Interviewer: The site features a tryptophan on a target helix, with a glycine right beside it. The target is a GyrI-like domain-containing protein from Bacilli: MEVRIEEKDAFNIVGVTKRVPIRFEGLNAEIIELAQSITASQHDTMNCLNDLYPHQVVNASFDFDDTRFEGKGELTHMIGFITAKDNPTDELKQLHVESGTWAVFPSTGPFPQTLQDIWGMIYAEWLPESDYIVTAGPEISFTQNNNSEIKYSEIWLPVKKK

The starting design is a 70-residue minibinder: GERLLVYYLPGFNSEEIKKLLENMTLEEALEYFKDKVEIEKRTTKKGRIYYKLSDKKGNVFFNIEEIPEQ

Here is the predicted structure of the unmutated complex.
Amino acid sequence: MEVRIEEKDAFNIVGVTKRVPIRFEGLNAEIIELAQSITASQHDTMNCLNDLYPHQVVNASFDFDDTRFEGKGELTHMIGFITAKDNPTDELKQLHVESGTWAVFPSTGPFPQTLQDIWGMIYAEWLPESDYIVTAGPEISFTQNNNSEIKYSEIWLPVKKK
Amino acid sequence: GERLLVYYLPGFNSEEIKKLLENMTLEEALEYFKDKVEIEKRTTKKGRIYYKLSDKKGNVFFNIEEIPEQ
Repeated sequence: MEVRIEEKDAFNIVGVTKRVPIRFEGLNAEIIELAQSITASQHDTMNCLNDLYPHQVVNASFDFDDTRFEGKGELTHMIGFITAKDNPTDELKQLHVESGTWAVFPSTGPFPQTLQDIWGMIYAEWLPESDYIVTAGPEISFTQNNNSEIKYSEIWLPVKKK
Repeated sequence: GERLLVYYLPGFNSEEIKKLLENMTLEEALEYFKDKVEIEKRTTKKGRIYYKLSDKKGNVFFNIEEIPEQ
């Protein structure tokens, strides 16, 4: 499992959000429903906000209930773009993310199985044995779209040294 | 207390699994799941042992690890 430690300047994520249940199974119906709810107007606005890497849509999870490691409760899921710009419309939501340290986990493999494996290994192997703890920022991922079953993805975990 | 540490991926509901495993030993949990899911024994760089449980398509359900005695 590869990992990079990166310092990132502050940024915004602008997109759509939904409070969703924490679930242990694969695809989350509420997240799929959120993705399907994006209007043409919202989509056009978000595509104008693609000034920062990865220049594509990302998934972000934040505001976890205290019971997340018991698999209970809810989290806020966001589908949006990372941007230095402010949200230009009341049709979308903005999450401000402070500058900080990130553990970045690149992967190549079938979607979504590869991402699920990496998330599991982060919390089971990497994090407990690292010099880092998770901070309050969002947990972010994206997968590059291509015409292959084998996808490039990144997971961004907000961290600080113990 | 709990005999097993169970890890869940972000965005997964674990209430049913946690209730099921509440009083199981590691051996009991592995026996219960052996014909229901794929089980992979993993060893970390520091020698910790945990088990990844997934379906046959590779969708990970959760990980389990025995809590050390004491």

What kind of evidence do we have?

Designer: Every structure and outcome here is a computed prediction, with no experimental measurement behind it.

Interviewer: What does the binder change Tyr7His do? Tyr7 rests against target Ala124.

Designer: It outperforms the start in silico and is kept. His7 touches target Tyr123 as well as Ala124, so the smaller ring may fit this helix better.

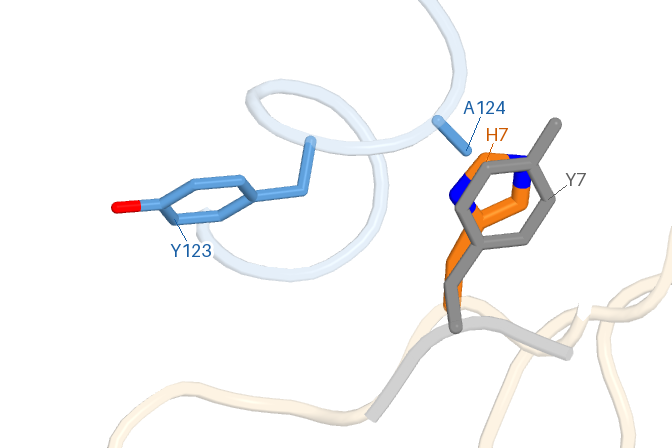
Tyr7His near target Tyr123 and Ala124, with the old side chain gray, the new one orange and target residues blue. Here and below, any dashes link polar atoms that lie close in one sampled model; the text counts only contacts that most of the models share.

Interviewer: And Glu15Lys? Glu15 grazes target Glu70, Gly71 and Lys72.

Designer: The candidate is level with the best design so far and is dropped. Lysine grazes the same loop, probably too lightly for charge to matter.

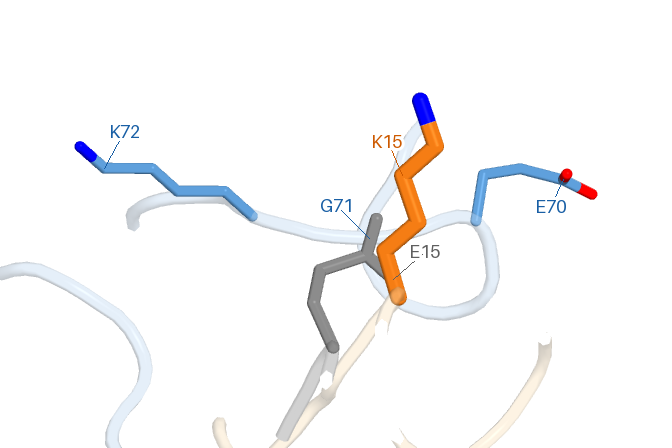
Glu15Lys near target Glu70, Gly71 and Lys72.

Interviewer: What about His7Leu with Arg48Phe? His7 touches target Tyr123 and Ala124, while Arg48 hydrogen-bonds to the Ala124 backbone and forms a salt bridge with target Glu129.

Designer: The pair underperforms badly in silico, with no reliable placement predicted. Phenylalanine can make neither of arginine's polar bonds, but either change could be responsible.

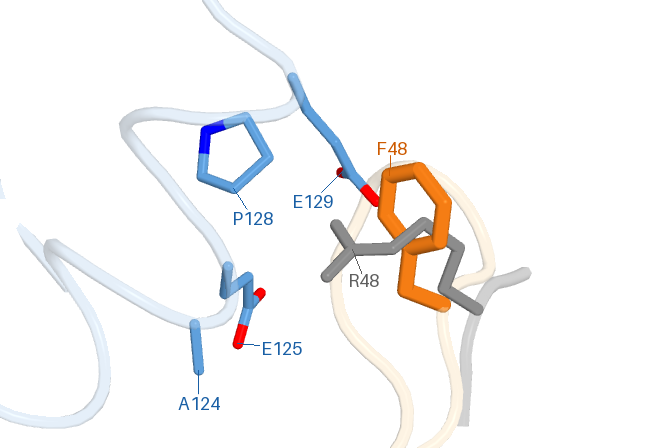
Arg48Phe, laid onto the earlier pose, near target Ala124, Glu125, Pro128 and Glu129.

Interviewer: Val60 contacts target Gln116 and Asp117, and its backbone hydrogen-bonds to Gln116. How does Val60Leu fare?

Designer: It outperforms in silico and becomes the best design so far. Leu60 keeps its hold on Gln116, while binder Lys52 now settles against Asp117. Leucine branches farther from the backbone, which may suit this loop.

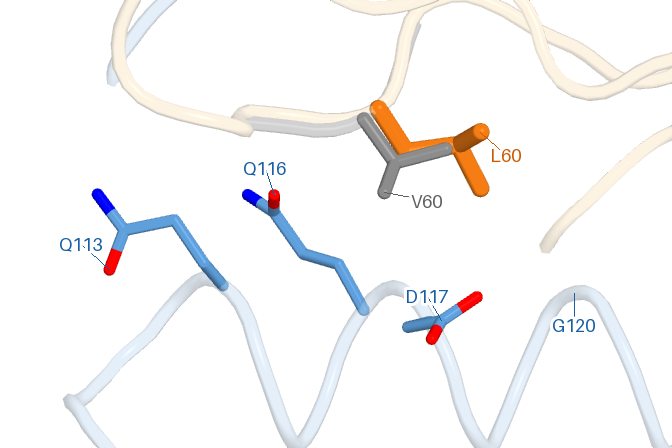
Val60Leu near target Gln113, Gln116, Asp117 and Gly120.

Interviewer: And Ile49Thr, at a strand position with no lasting target contact?

Designer: It makes no real difference and is not kept. Threonine stays clear of the target too.

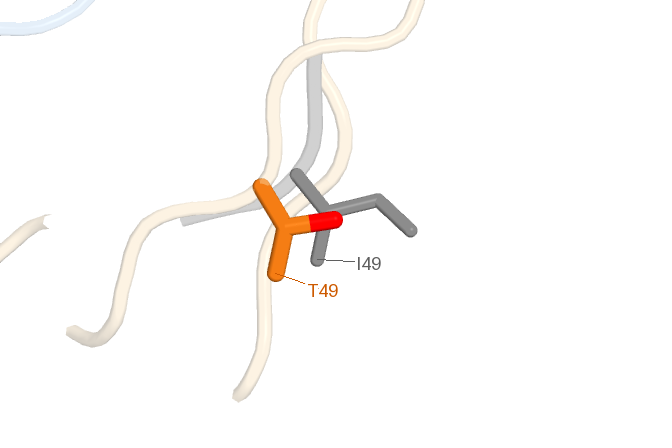
Ile49Thr, with no target residue close enough to draw.

Interviewer: Suppose Glu15Lys comes with Phe61Ile? Glu15 now leans on target Lys72, and Phe61 brushes target Phe24.

Designer: That ties with the best design so far, which stands. Lys15 loses contact while Ile61 nestles against Phe24, so another hydrophobic side chain seems acceptable at 61.

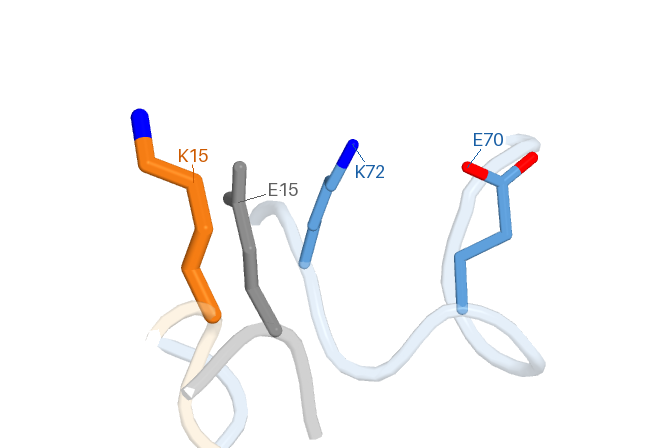
Glu15Lys near target Glu70 and Lys72.

Interviewer: What about Pro10Lys with Lys41Glu? Pro10 sits on that tryptophan, target Trp119, and Lys41 has no steady partner on the target.

Designer: Together they outperform in silico, and both carry forward. Lys10 hydrogen-bonds to target Ser61, while Glu41 remains out of contact. The new bond may help, but neither change is tested alone.

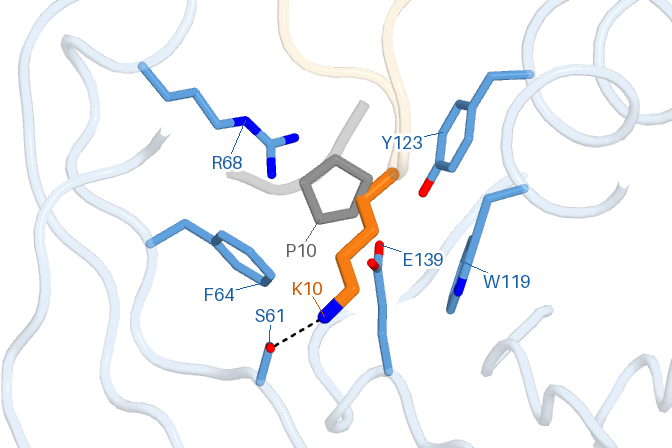
Pro10Lys near target Ser61, Trp119, Tyr123 and Glu139.

Interviewer: Then Tyr8Phe with Asn59Gly? Tyr8 lies against target Phe24, and Asn59 hydrogen-bonds to target Gln113.

Designer: This candidate underperforms heavily in silico. Phe8 loses steady contact, and Gly59 only skims Gln113 and Gln116. The missing hydroxyl or glycine's flexibility could each be the cause.

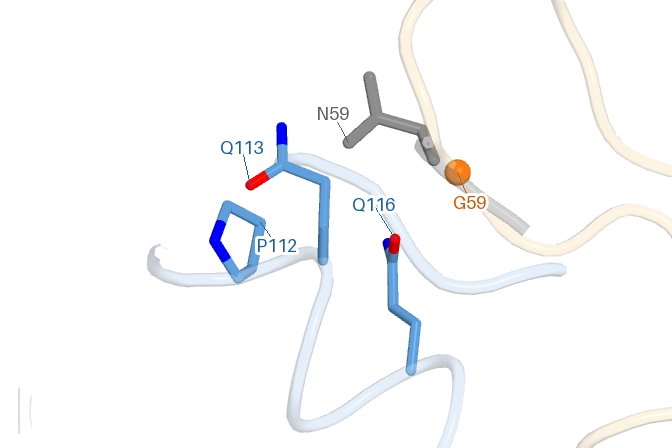
Asn59Gly near target Pro112, Gln113 and Gln116.

Interviewer: Ser14 just reaches target Gly71. What happens with Ser14Leu?

Designer: The result is about even, so serine stays. Leucine presses against target Glu70 and Gly71, but the binder shifts, and contacts gained and lost elsewhere may cancel.

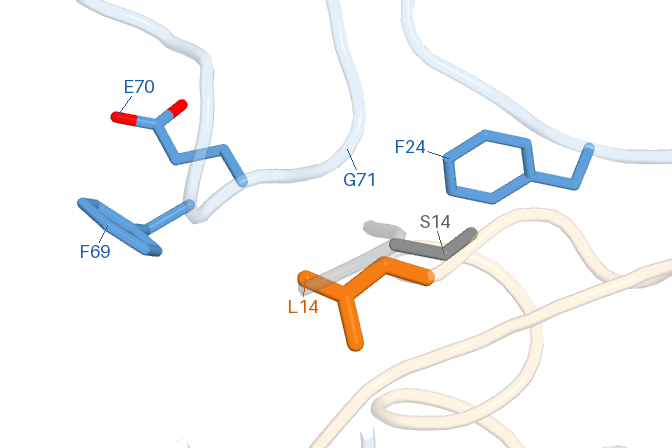
Ser14Leu near target Phe24, Phe69, Glu70 and Gly71.

Interviewer: And Phe61Asp, where Phe61 now rests on target Phe24?

Designer: In silico, it underperforms. Aspartate leaves Phe24 and hardly reaches target Gln116. A charged group is probably a poor partner for that aromatic ring.

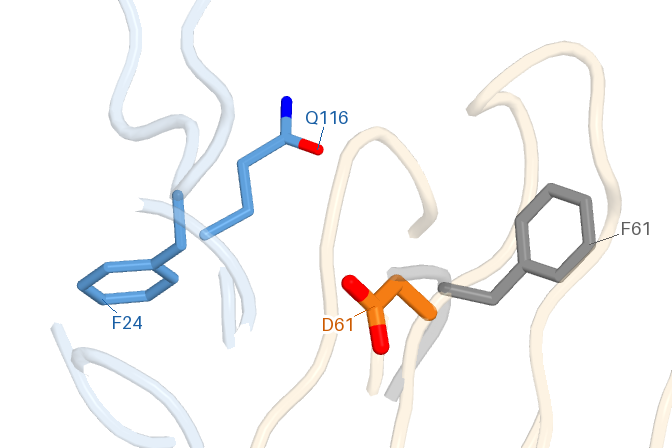
Phe61Asp near target Phe24 and Gln116.

Interviewer: How about Phe61Arg, at the same contact with Phe24?

Designer: It underperforms by a wide margin in silico. Arg61 forms a salt bridge with target Asp117, but binder Arg42 and Lys52 lose contacts there. It may compete with them while abandoning the hydrophobic contact.

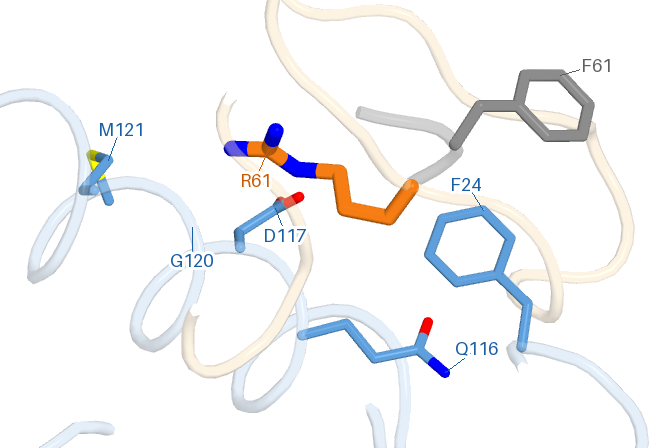
Phe61Arg near target Phe24, Gln116, Asp117 and Met121.

Interviewer: What of Asn13Phe with Arg42Lys? Asn13 grazes target Glu70 and Gly71, and Arg42 has a salt bridge to Asp117.

Designer: The combination underperforms in silico. Phe13 only brushes target Phe24 and Gly71, and Lys42 loses the bridge. Lysine's shorter reach may matter, though the two effects cannot be separated.

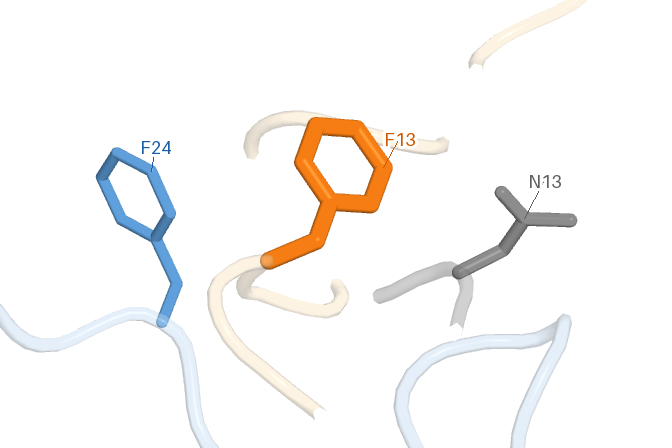
Asn13Phe near target Phe24, with the old binder laid onto the new pose.

Interviewer: And Leu9Ile with Lys10Pro? Leu9 contacts target Gln116 and Trp119, and Lys10 bonds to target Ser61.

Designer: This pair strongly outperforms in silico and becomes the best design so far. Ile9 makes only slight contact with target Gly120, while the restored Pro10 lies against Trp119 and Tyr123. Binder Tyr8 gains contacts with target Arg68, Phe69 and Tyr123. The loop seems to seat better among these rings, though neither change alone can take the credit.

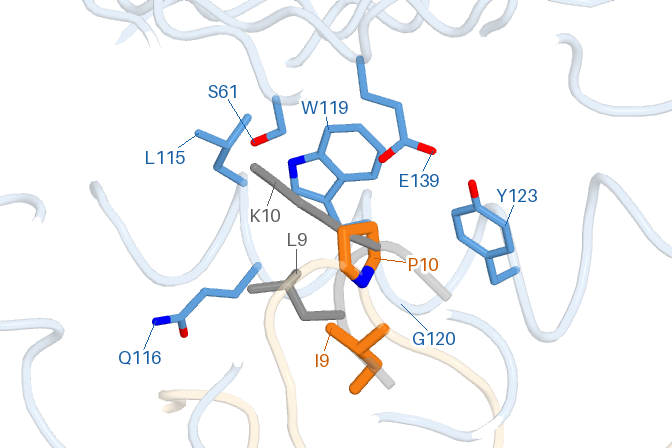
Lys10Pro and Leu9Ile near target Ser61, Gln116, Trp119, Gly120 and Tyr123.

Interviewer: What does Ile9Phe do to that light touch on Gly120?

Designer: It underperforms sharply in silico. Phe9 reaches target Trp119, but binder Tyr8 loses Arg68 and Tyr123. The bulkier ring probably disturbs its neighbor's fit.

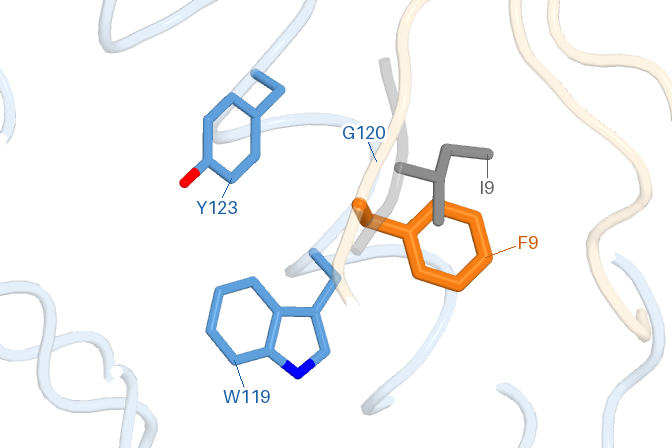
Ile9Phe near target Trp119, Gly120 and Tyr123.

Interviewer: And Asn59Ser, where asparagine bonds to target Gln113?

Designer: It comes out about the same and is set aside. Ser59 has no lasting target contact, so that hydrogen bond appears dispensable.

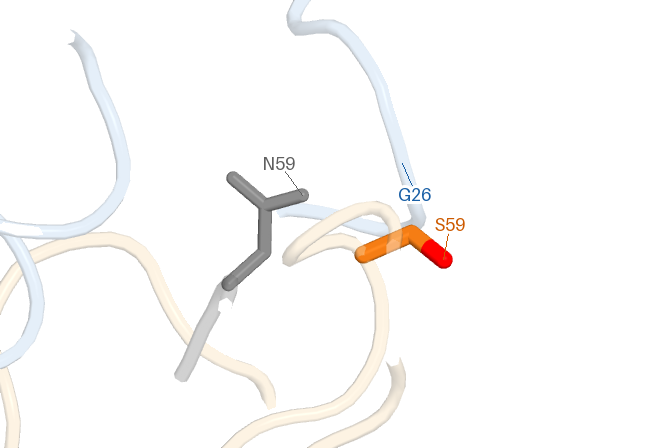
Asn59Ser near target Gly26, with the old binder laid onto the new pose.

Interviewer: Arg48 still holds target Glu129 and the Ala124 backbone. How does Arg48Lys compare?

Designer: It underperforms severely in silico. Lysine keeps the backbone bond but loses Glu129. Arginine's broad guanidinium group can probably serve both partners at once, which charge alone does not ensure.

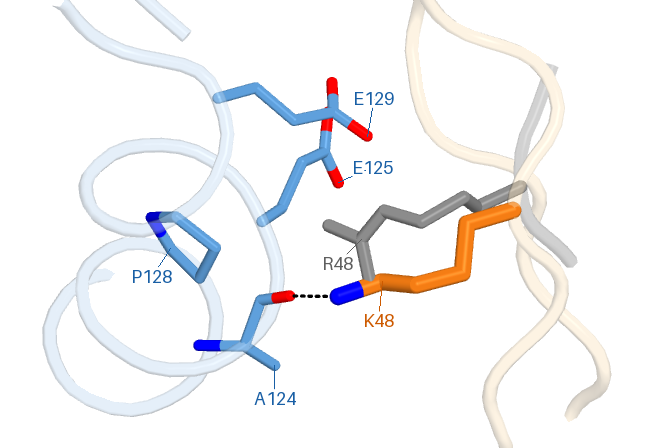
Arg48Lys near target Ala124, Glu125, Pro128 and Glu129.

Interviewer: What about Phe12Tyr with Tyr50Arg? Phe12 meets target Phe24, while Tyr50 covers target Ala124 and Glu125 and hydrogen-bonds to the latter.

Designer: In silico the candidate underperforms drastically, and its placement is too uncertain to read contacts from. Either an added hydroxyl at 12 or the lost ring at 50 might explain it.

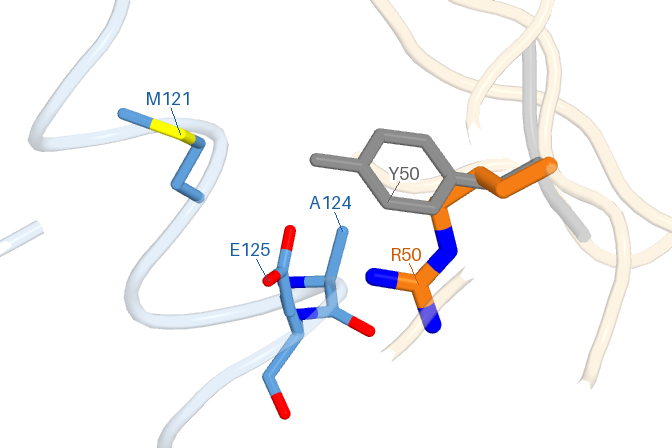
Tyr50Arg, laid onto the earlier pose, near target Met121, Ala124 and Glu125.

Interviewer: And Tyr50Val alone, at those same contacts?

Designer: That also underperforms greatly in silico. Valine scarcely reaches Ala124 and loses Glu125, suggesting that this position needs tyrosine's ring, its hydroxyl or both.

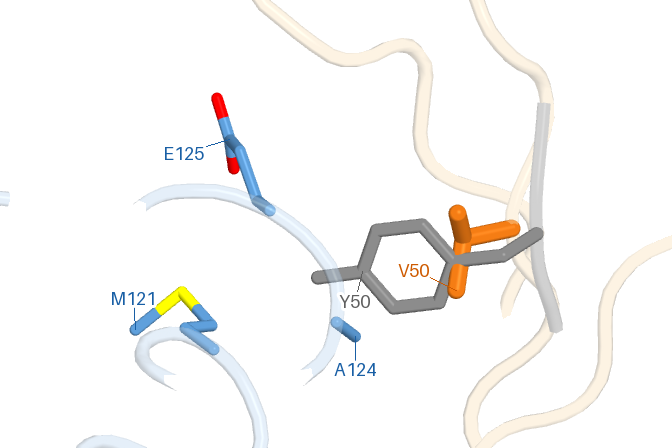
Tyr50Val near target Met121, Ala124 and Glu125.

Interviewer: Leu60 lies against target Gln116 and bonds to it through its backbone. What about Leu60Ile?

Designer: The candidate underperforms by a long way in silico. Ile60 loses Gln116 and only grazes target Phe24, and binder Phe12 comes off Phe24. Like valine, isoleucine branches next to the backbone, which may hinder this loop.

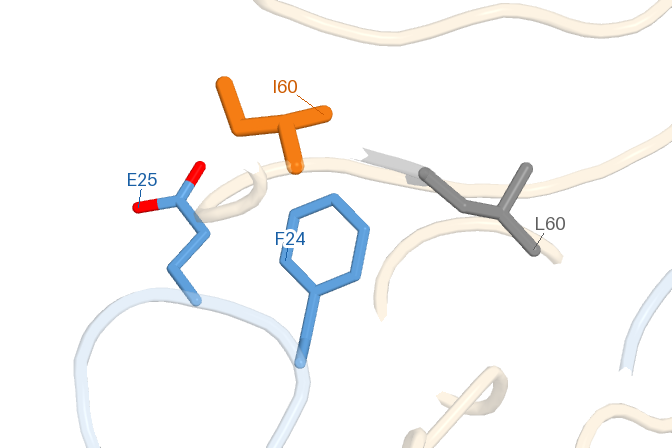
Leu60Ile near target Phe24 and Glu25, with the old binder laid onto the new pose.

Interviewer: Which design is best overall?

Designer: The one carrying Tyr7His, Leu9Ile, Lys41Glu and Val60Leu, with Pro10 back as it began. It far outperforms the start in silico, with a confidently predicted interface. Its sequence is: GERLLVHYIPGFNSEEIKKLLENMTLEEALEYFKDKVEIEERTTKKGRIYYKLSDKKGNLFFNIEEIPEQ

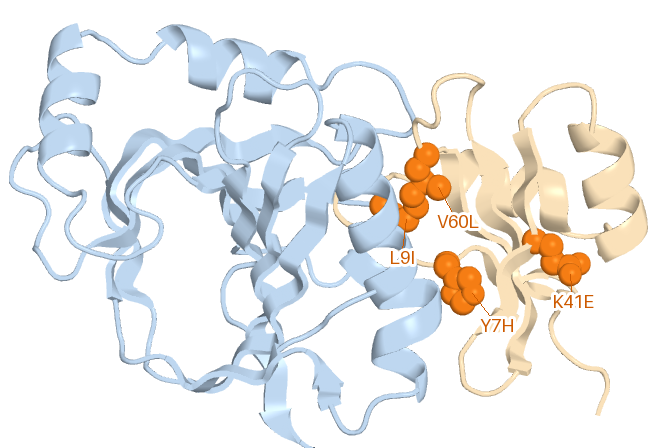
The final complex, with the target pale blue, the binder pale orange and side chains that differ from the start as orange spheres.

Interviewer: So what does this target want from a binder?

Designer: The predictions favor a closely fitted loop against its aromatic residues. Binder His7 sits at target Ala124, Tyr8 at Arg68, Phe69 and Tyr123, Pro10 on Trp119 and Tyr123, and Phe12 on Phe24. Isoleucine suits position 9, though it has little contact itself.

Along the target's acidic stretch, they favor arginine at binder position 48 for Glu129 and the Ala124 backbone, and tyrosine at 50 for Ala124 and Glu125, with Arg42 and Lys52 paired with Asp117. Position 60 prefers leucine against target Gln116, and 61 a hydrophobic side chain.

Binder positions 14, 15 and 49 tolerate the changes tried, and 59 accepts serine. The predictions argue against a bulky ring at 9, either charge at 61 and a small side chain at 50, and even against the conservative-looking lysine at 48 and isoleucine at 60.